User: The target is an OmpH family outer membrane protein: MRTRLWLALFAAAPLLATGCARHHSQIAVVNVASLEQSWPKFQNYANQLQANFVAIRDSKLKPDEKRRQFAQLSQQSLRWQNEVSNDVRGAVQNIASQRNYQIVVTRQGVAFGGEDITDDVKAALKIPLTSPSPGSTK

The starting binder is a nanobody: QVQLVESGGGLVQAGGSLRLSCAASGIDDFDDNMAWYRQDPGKQRALVARIMLFGSIKYDDSVKGRFTISRDNAKNTVHLQMNSLKPEDTAVYYCNAFVIDEDKDYWGQGTQVTVSS

A model of the two together, with the target as the first chain:
């Protein structure tokens, strides 16, 4: 369910049809894992959540207080996930409107077809097209 | 009560791929933190990837861009897709679950990954 929050937001994008060129598919595809791995904002959130998780886990807090702290951490994680999902949804909606895609889906579960717009989404969100490891361009 | 069973390890040539799987049982709520760790001979287990509550993910820097952790809640399974494998990735890989309500880590038996040059 939690990993599906991202996927559900993309599946509902409305599309505007125009009589423009036939050079692209009516369906676009976004590789969410690639966005997450290249996105400094997302990486910073993950690092902070990991540090806070370890701090709570290794603390001497009583069990009830640990549960409360983990609940607060979980709500912070959800808030950051919602922020990131909204950013991606906005970029996807703009690209779909500009290029007349009827449906935008995530890469997961797509065996074949669709126009891959992952790099266009990265550009719109100012995410580097290459990961922090420069040798992994493709 | 809680049991973690790893699978998918083996021998692979450098540049190849493996997919590790961890089937979890005995967990009433799949909201707990799940992770993959590795252990080299004579060393402590080291974090490779963690998937936290609500899907937030942390990778060790050495595997970013090559490994992907994912969770299938319907099957109570966590996966580690390992691409572009290097001989340095050779280790025993362990599945871990931290069960918040018990304040306790659970571990699988480990699965060997060997990457030949």
């Amino acid at each position: 369910m939690r990993t599906r929050l991202w996927l559900a937001l993309f599946a509902a994008a409305p599309l505007l049809a125009t009589g423009c060129a036939r050079h692209h598919s009516q369906i676009a595809v976004v590789n969410v894992a690639s966005l997450e791995q290249s996105w400094p904002k997302f990486q910073n959130y993950a690092n902070q959540l990991q540090a806070n998780f370890v701090a709570i886990r290794d603390s001497k807090l009583k069990p009830d207080e640990k549960r409360r702290q983990f609940a607060q951490l979980s709500q912070q994680s959800l808030r950051w996930q919602n922020e990131v999902s909204n950013d991606v949804r906005g970029a996807v909606q703009n690209i779909a409107s500009q290029r007349n895609y009827q449906i935008v889906v995530t890469r997961q579960g797509v065996a074949f077809g669709g126009e891959d717009i992952t790099d266009d989404v990265k550009a719109a969100l100012k995410i580097p097209l290459t990961s922090p490891s420069p040798g992994s361009t493709k | 009560q809680v049991q973690l069973v790893e699978s998918g390890g083996g021998l692979v040539q450098a540049g190849g791929s493996l997919r590790l799987s961890c089937a979890a049982s005995g967990i009433d709520d799949f909201d707990d933190n799940m992770a993959w760790y590795r252990q080299d001979p004579g060393k402590q287990r080291a974090l490779v990837a963690r998937i936290m509550l609500f899907g937030s993910i942390k990778y060790d820097d050495s595997v970013k861009g090559r490994f992907t952790i994912s969770r299938d809640n319907a099957k109570n399974t966590v996966h580690l897709q390992m691409n572009s494998l290097k001989p340095e990735d050779t280790a025993v890989y362990y599945c871990n679950a931290f069960v918040i309500d018990e304040d306790k880590d659970y571990w699988g038996q480990g699965t060997q990954v060997t990457v030949s040059s």

Where does it sit?

Advisor: On a mostly helical surface, with its CDR loops against target residues including Leu49, Phe53, Lys66, Phe70 and Ser77. Numbering is sequential along each chain, not by an antibody scheme. All structures and outcomes here are computed predictions, and none has been measured.

User: Binder Asp103, in CDR3, forms a salt bridge with target Lys66. What does D103W do?

Advisor: It gives a large predicted loss and is dropped. The mutant cannot be placed reliably, so contacts cannot tell us whether added bulk or lost charge is responsible.

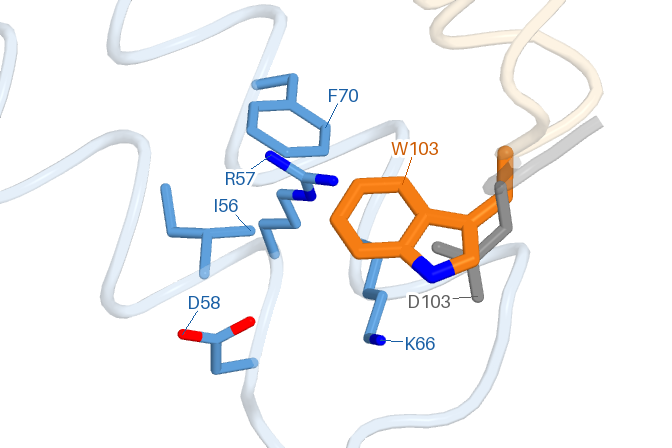
D103W, with the old side chain gray, the new one orange, and target residues including Arg57, Lys66 and Phe70 blue. In every panel, a dashed line is a polar contact in that particular model; the text goes by what most predictions agree on, which may be fewer bonds.

User: In CDR2, Phe54 rests against target Ser74 and Leu78. How about F54G?

Advisor: It comes out ahead in the prediction and becomes the current lead. Gly54 only grazes target Ser77, Leu78 and Gln81. Binder Gly65 gains a backbone hydrogen bond to target Gln37, while binder Met52 leaves target Gln50. Glycine may let the loop settle more comfortably.

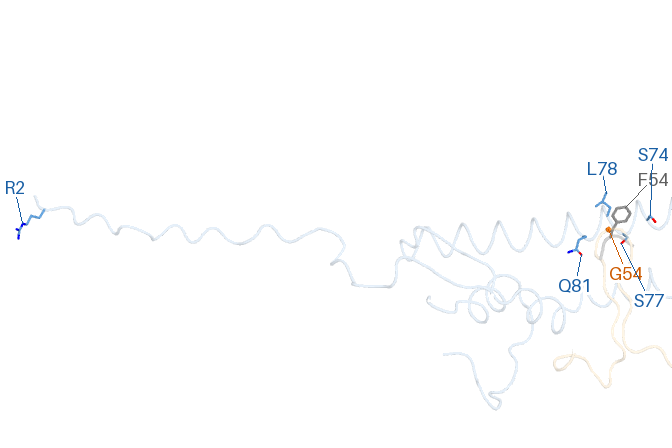
F54G beside target Ser74, Ser77, Leu78 and Gln81.

User: And S56D, where the binder's serine hydrogen-bonds to target Ser77?

Advisor: That is predicted to be very harmful, so serine stays. No dependable pose emerges. One possibility is that a charge is costly so near the target's nonpolar Phe42 and Leu49.

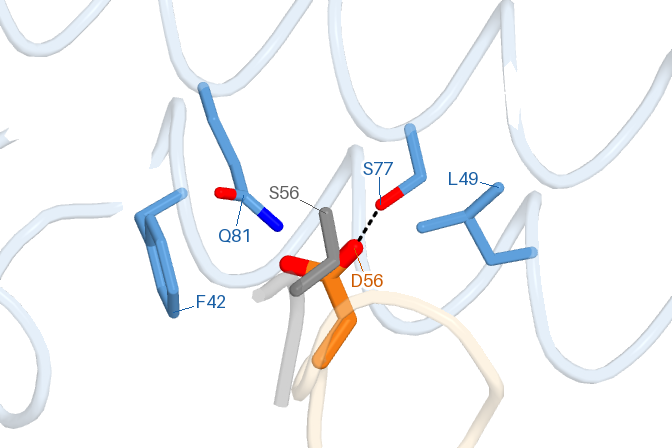
S56D with target Phe42, Leu49, Ser77 and Gln81.

User: Binder Gly54 lightly brushes target Ser77, Leu78 and Gln81. What about G54E?

Advisor: The prediction is about level, and glycine stays. Glu54 lies against target Ser74 and hydrogen-bonds to Ser77, but the binder shifts, losing backbone hydrogen bonds from its Leu53 to target Ser77 and its Gly65 to target Gln37. These changes may cancel.

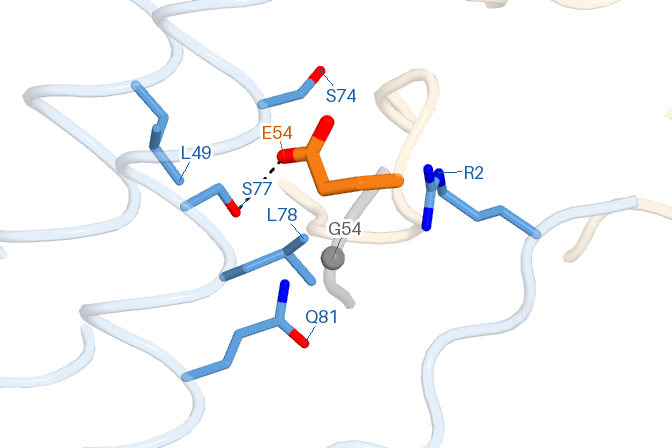
G54E among target Ser74, Ser77, Leu78 and Gln81.

User: Asn33, in CDR1, leans on target Phe53. How does N33K fare?

Advisor: It falls far behind in the prediction and is set aside, with no trustworthy pose. Repulsion between lysine and nearby target Arg57 is a plausible cause.

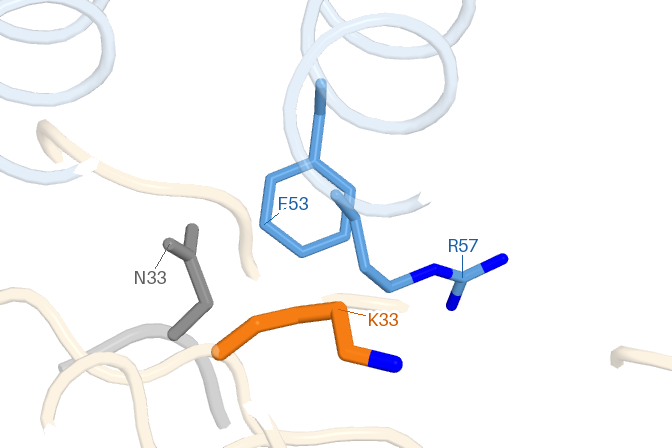
N33K near target Phe53 and Arg57.

User: What does G54L make of glycine's faint contact with target Ser77, Leu78 and Gln81?

Advisor: It is a predicted loss, so the current lead stands. Leu54 meets target Leu78 and makes a backbone hydrogen bond to Gln81. Binder Met52 and Leu53 gain contact with target Gln50 and Leu73 respectively, but binder Arg50 comes off target Phe53, which may outweigh the additions.

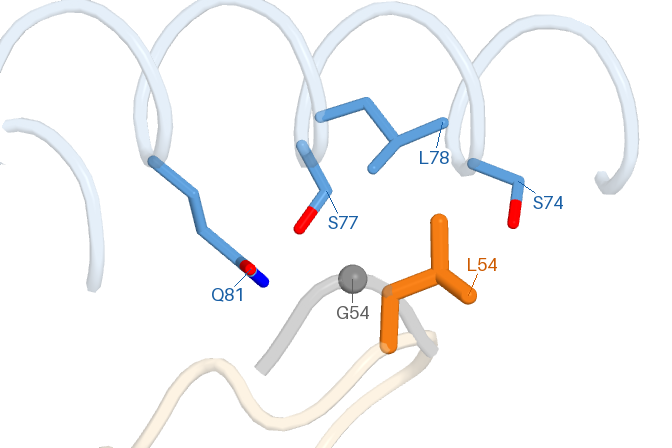
G54L alongside target Ser77, Leu78 and Gln81.

User: Binder Ile57, in CDR2, just reaches target Phe42 and Ala46. What happens with I57E?

Advisor: It is predicted to be harmless but no improvement, and is not kept. Glu57 skims target Ala46. Binder Leu53 and Ile100 pick up target Phe70 and Lys66 respectively, while the backbone hydrogen bonds to target Ser77 and Gln37 disappear. This side chain probably contributes little to the interface.

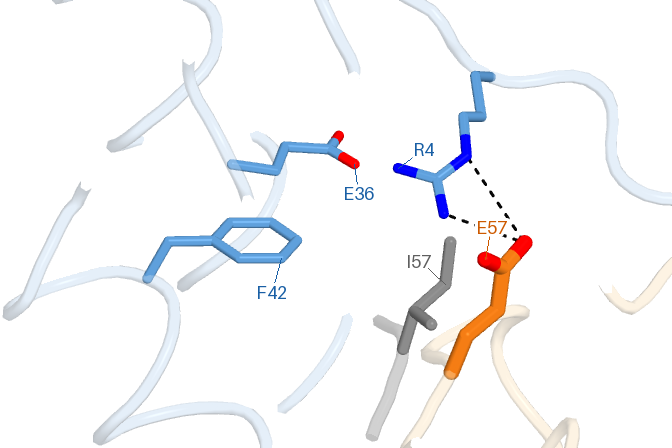
I57E with target Arg4, Glu36 and Phe42.

User: And G54N, at the glycine that grazes target Ser77, Leu78 and Gln81?

Advisor: A large predicted loss leaves glycine in place. The mutant has no reliable placement, so there are no contacts to explain it.

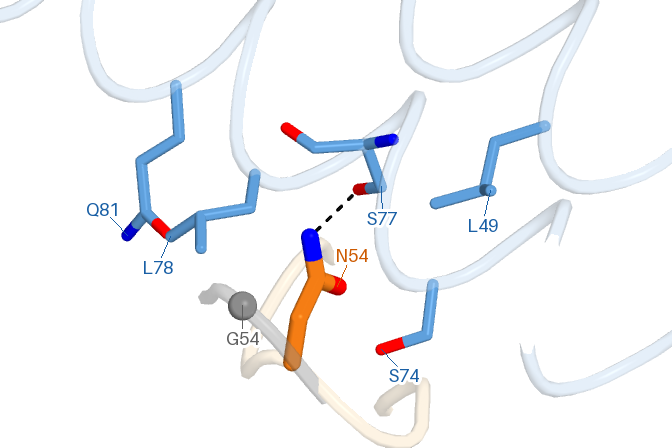
G54N near target Ser74, Ser77, Leu78 and Gln81.

User: In CDR3, Ile100 sits against target Phe70. What does I100F do?

Advisor: It brings a predicted gain, making this mutant the current lead. Phe100 touches both target Phe53 and Phe70, and binder Asp103 also reaches Phe70. An aromatic ring spanning two others probably fills this nonpolar patch better. That seems to outweigh losing binder Ser56's hydrogen bond to target Ser77 and binder Asp101's salt bridge with target Arg67.

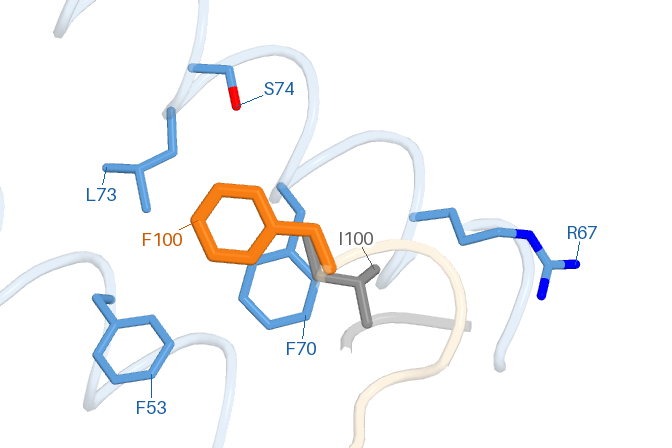
I100F with target Phe53, Arg67 and Phe70.

User: Binder Gly54 now brushes only target Leu78 and Gln81. How does G54N fare on this background?

Advisor: It comes out far behind in the prediction and is discarded. Asn54 hydrogen-bonds to target Ser77 and touches Gln81, but the pose moves. Binder Leu53 loses its contacts with target Ser74 and Ser77, and binder Lys58 its hydrogen bond to target Asn47. The new bond apparently comes at its neighbours' expense.

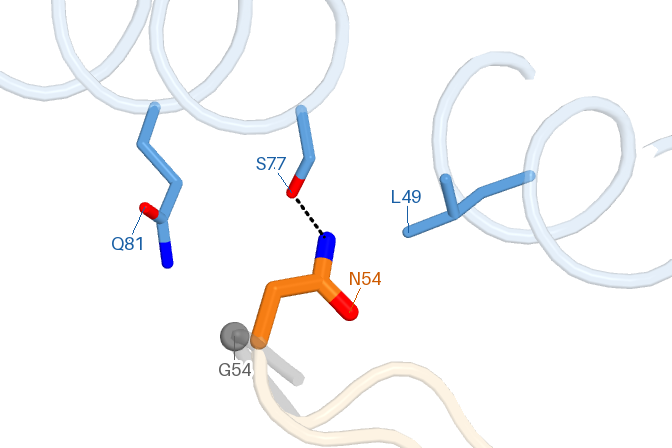
G54N, with the old binder overlaid on the new pose, beside target Leu49, Ser77 and Gln81.

User: Binder Ser56 now has only glancing contact with target Phe42, Ala46, Leu49, Ser77 and Gln81. What about S56I?

Advisor: The edit is predicted to be helpful and joins the current lead. Ile56 nestles against target Phe42, Ala46, Leu49, Trp80 and Gln81. A branched hydrocarbon likely fills a largely nonpolar pocket that serine leaves open, which also fits aspartate's poor showing.

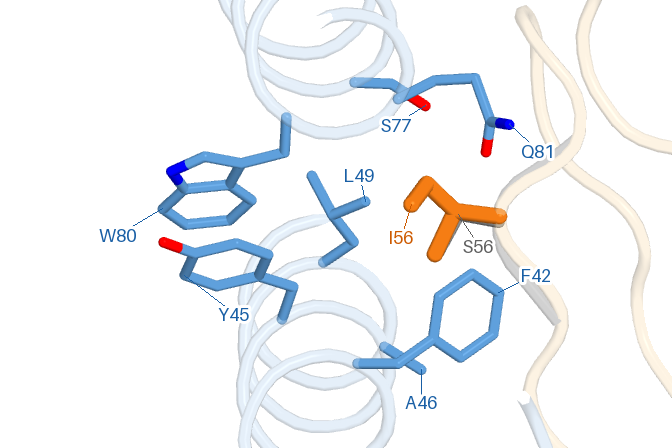
S56I among target Phe42, Ala46, Leu49, Trp80 and Gln81.

User: With binder Gly54 still skimming target Leu78 and Gln81, what does G54D give?

Advisor: A predicted loss, so it is not carried forward. Asp54 hydrogen-bonds to target Ser77, but binder Leu53 parts from target Leu78, and binder Ile56 from target Trp80. The polar bond may not repay that lost nonpolar packing.

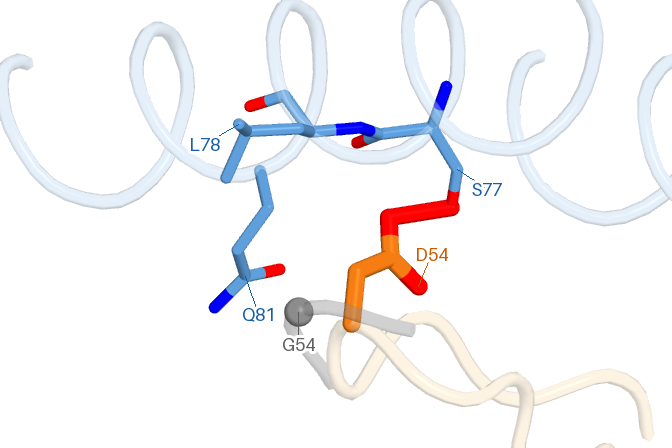
G54D beside target Ser77, Leu78 and Gln81.

User: Binder Asp103 now touches target Phe70 as well as pairing with Lys66. How does D103W do here?

Advisor: It is predicted to be harmful, and aspartate stays. Trp103 lies against target Lys66, Arg67 and Phe70, and binder Leu47 and Lys58 gain contact with target Gln50 and Ala46 respectively. However, binder Phe100 loses target Phe53, suggesting that the bulky ring disturbs CDR3's fit.

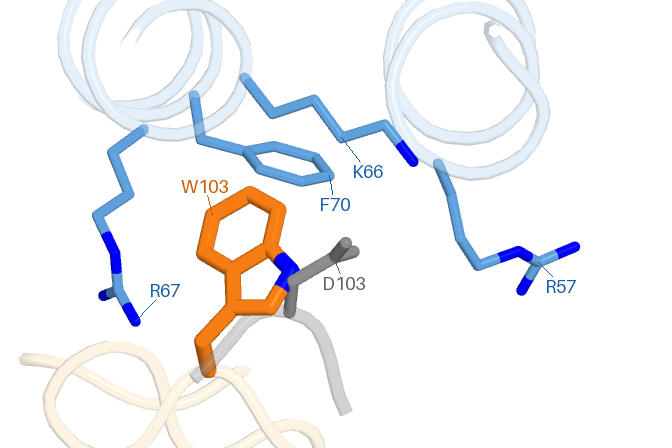
D103W with target Arg57, Lys66, Arg67 and Phe70.

User: Arg50, in CDR2, hydrogen-bonds to target Gln50 and rests on Phe53, close to the like charge of target Arg57. What about R50Y?

Advisor: The mutant comes out behind in the prediction and is dropped. Tyr50 touches target Gln50 and Phe53 but lacks the hydrogen bond. Binder Asn33 also loses target Phe53, and binder Leu53 loses target Leu78. Arginine's bond and fit seem worth more than relief from charge repulsion.

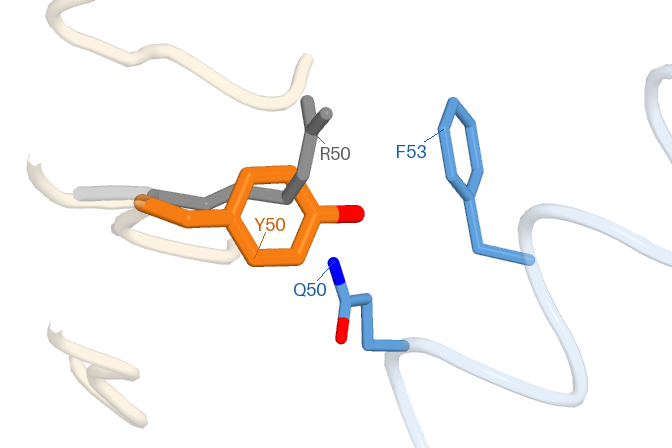
R50Y next to target Gln50 and Phe53.

User: What if D103V replaces the binder aspartate that pairs with target Lys66 and touches Phe70?

Advisor: The prediction is essentially unchanged, and the current lead stands. Val103 contacts target Lys66 and Arg67, while binder Met52 gains target Ala46. The salt bridge thus looks replaceable, pointing to size as tryptophan's likelier problem.

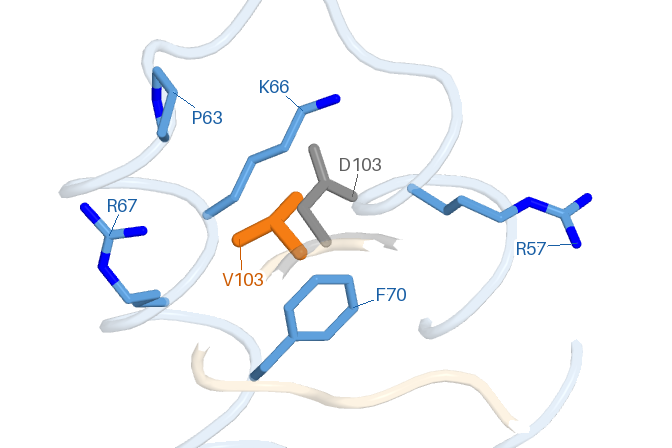
D103V near target Lys66, Arg67 and Phe70.

User: And N33Q, where the binder's asparagine lies against target Phe53?

Advisor: It is predicted to be neutral and is not adopted. Gln33 keeps that contact, so a slightly longer uncharged amide appears to serve equally well.

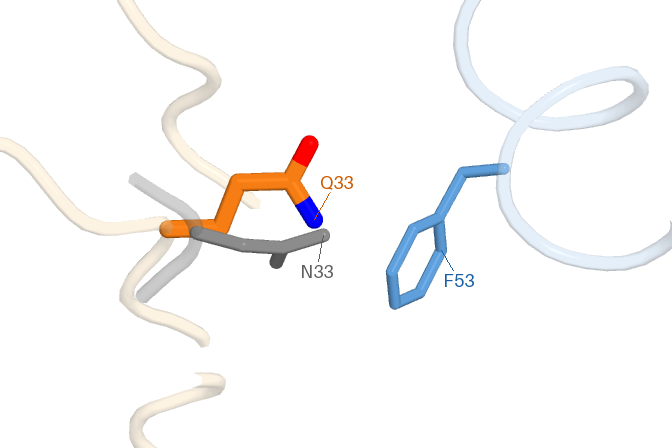
N33Q beside target Phe53.

User: Which design is best overall?

Advisor: The one carrying F54G, S56I and I100F, which comes out far ahead of the start and has a confidently predicted interface: QVQLVESGGGLVQAGGSLRLSCAASGIDDFDDNMAWYRQDPGKQRALVARIMLGGIIKYDDSVKGRFTISRDNAKNTVHLQMNSLKPEDTAVYYCNAFVFDEDKDYWGQGTQVTVSS

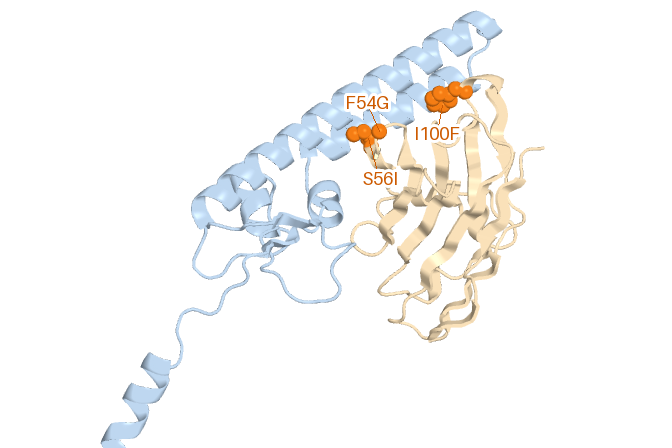
The whole final complex, with the target pale blue, the binder pale orange and side chains that differ from the start as orange spheres.

User: What does this target want from a binder?

Advisor: The predictions favor filling two nonpolar patches: binder Ile56 against target Phe42, Ala46, Leu49 and Trp80, and aromatic Phe100, alongside binder Phe98, against target Phe53 and Phe70.

Hydrogen bonds surround these patches. Binder Arg50, preferred over tyrosine, reaches target Gln50. Binder Lys58 bonds to target Asn47, while backbone bonds link binder Leu53 to target Ser77 and framework Gly65 and Phe67 to target Gln37, though these binder positions are untested.

Elsewhere on the binder, the predictions favor glycine at 54, where only glutamate matches it among the residues tried, an uncharged amide at 33, and a modest side chain such as aspartate or valine at 103. They argue against lysine at 33, aspartate at 56, tryptophan at 103, and phenylalanine, leucine, aspartate or especially asparagine at 54, where a new contact tends to cost existing ones.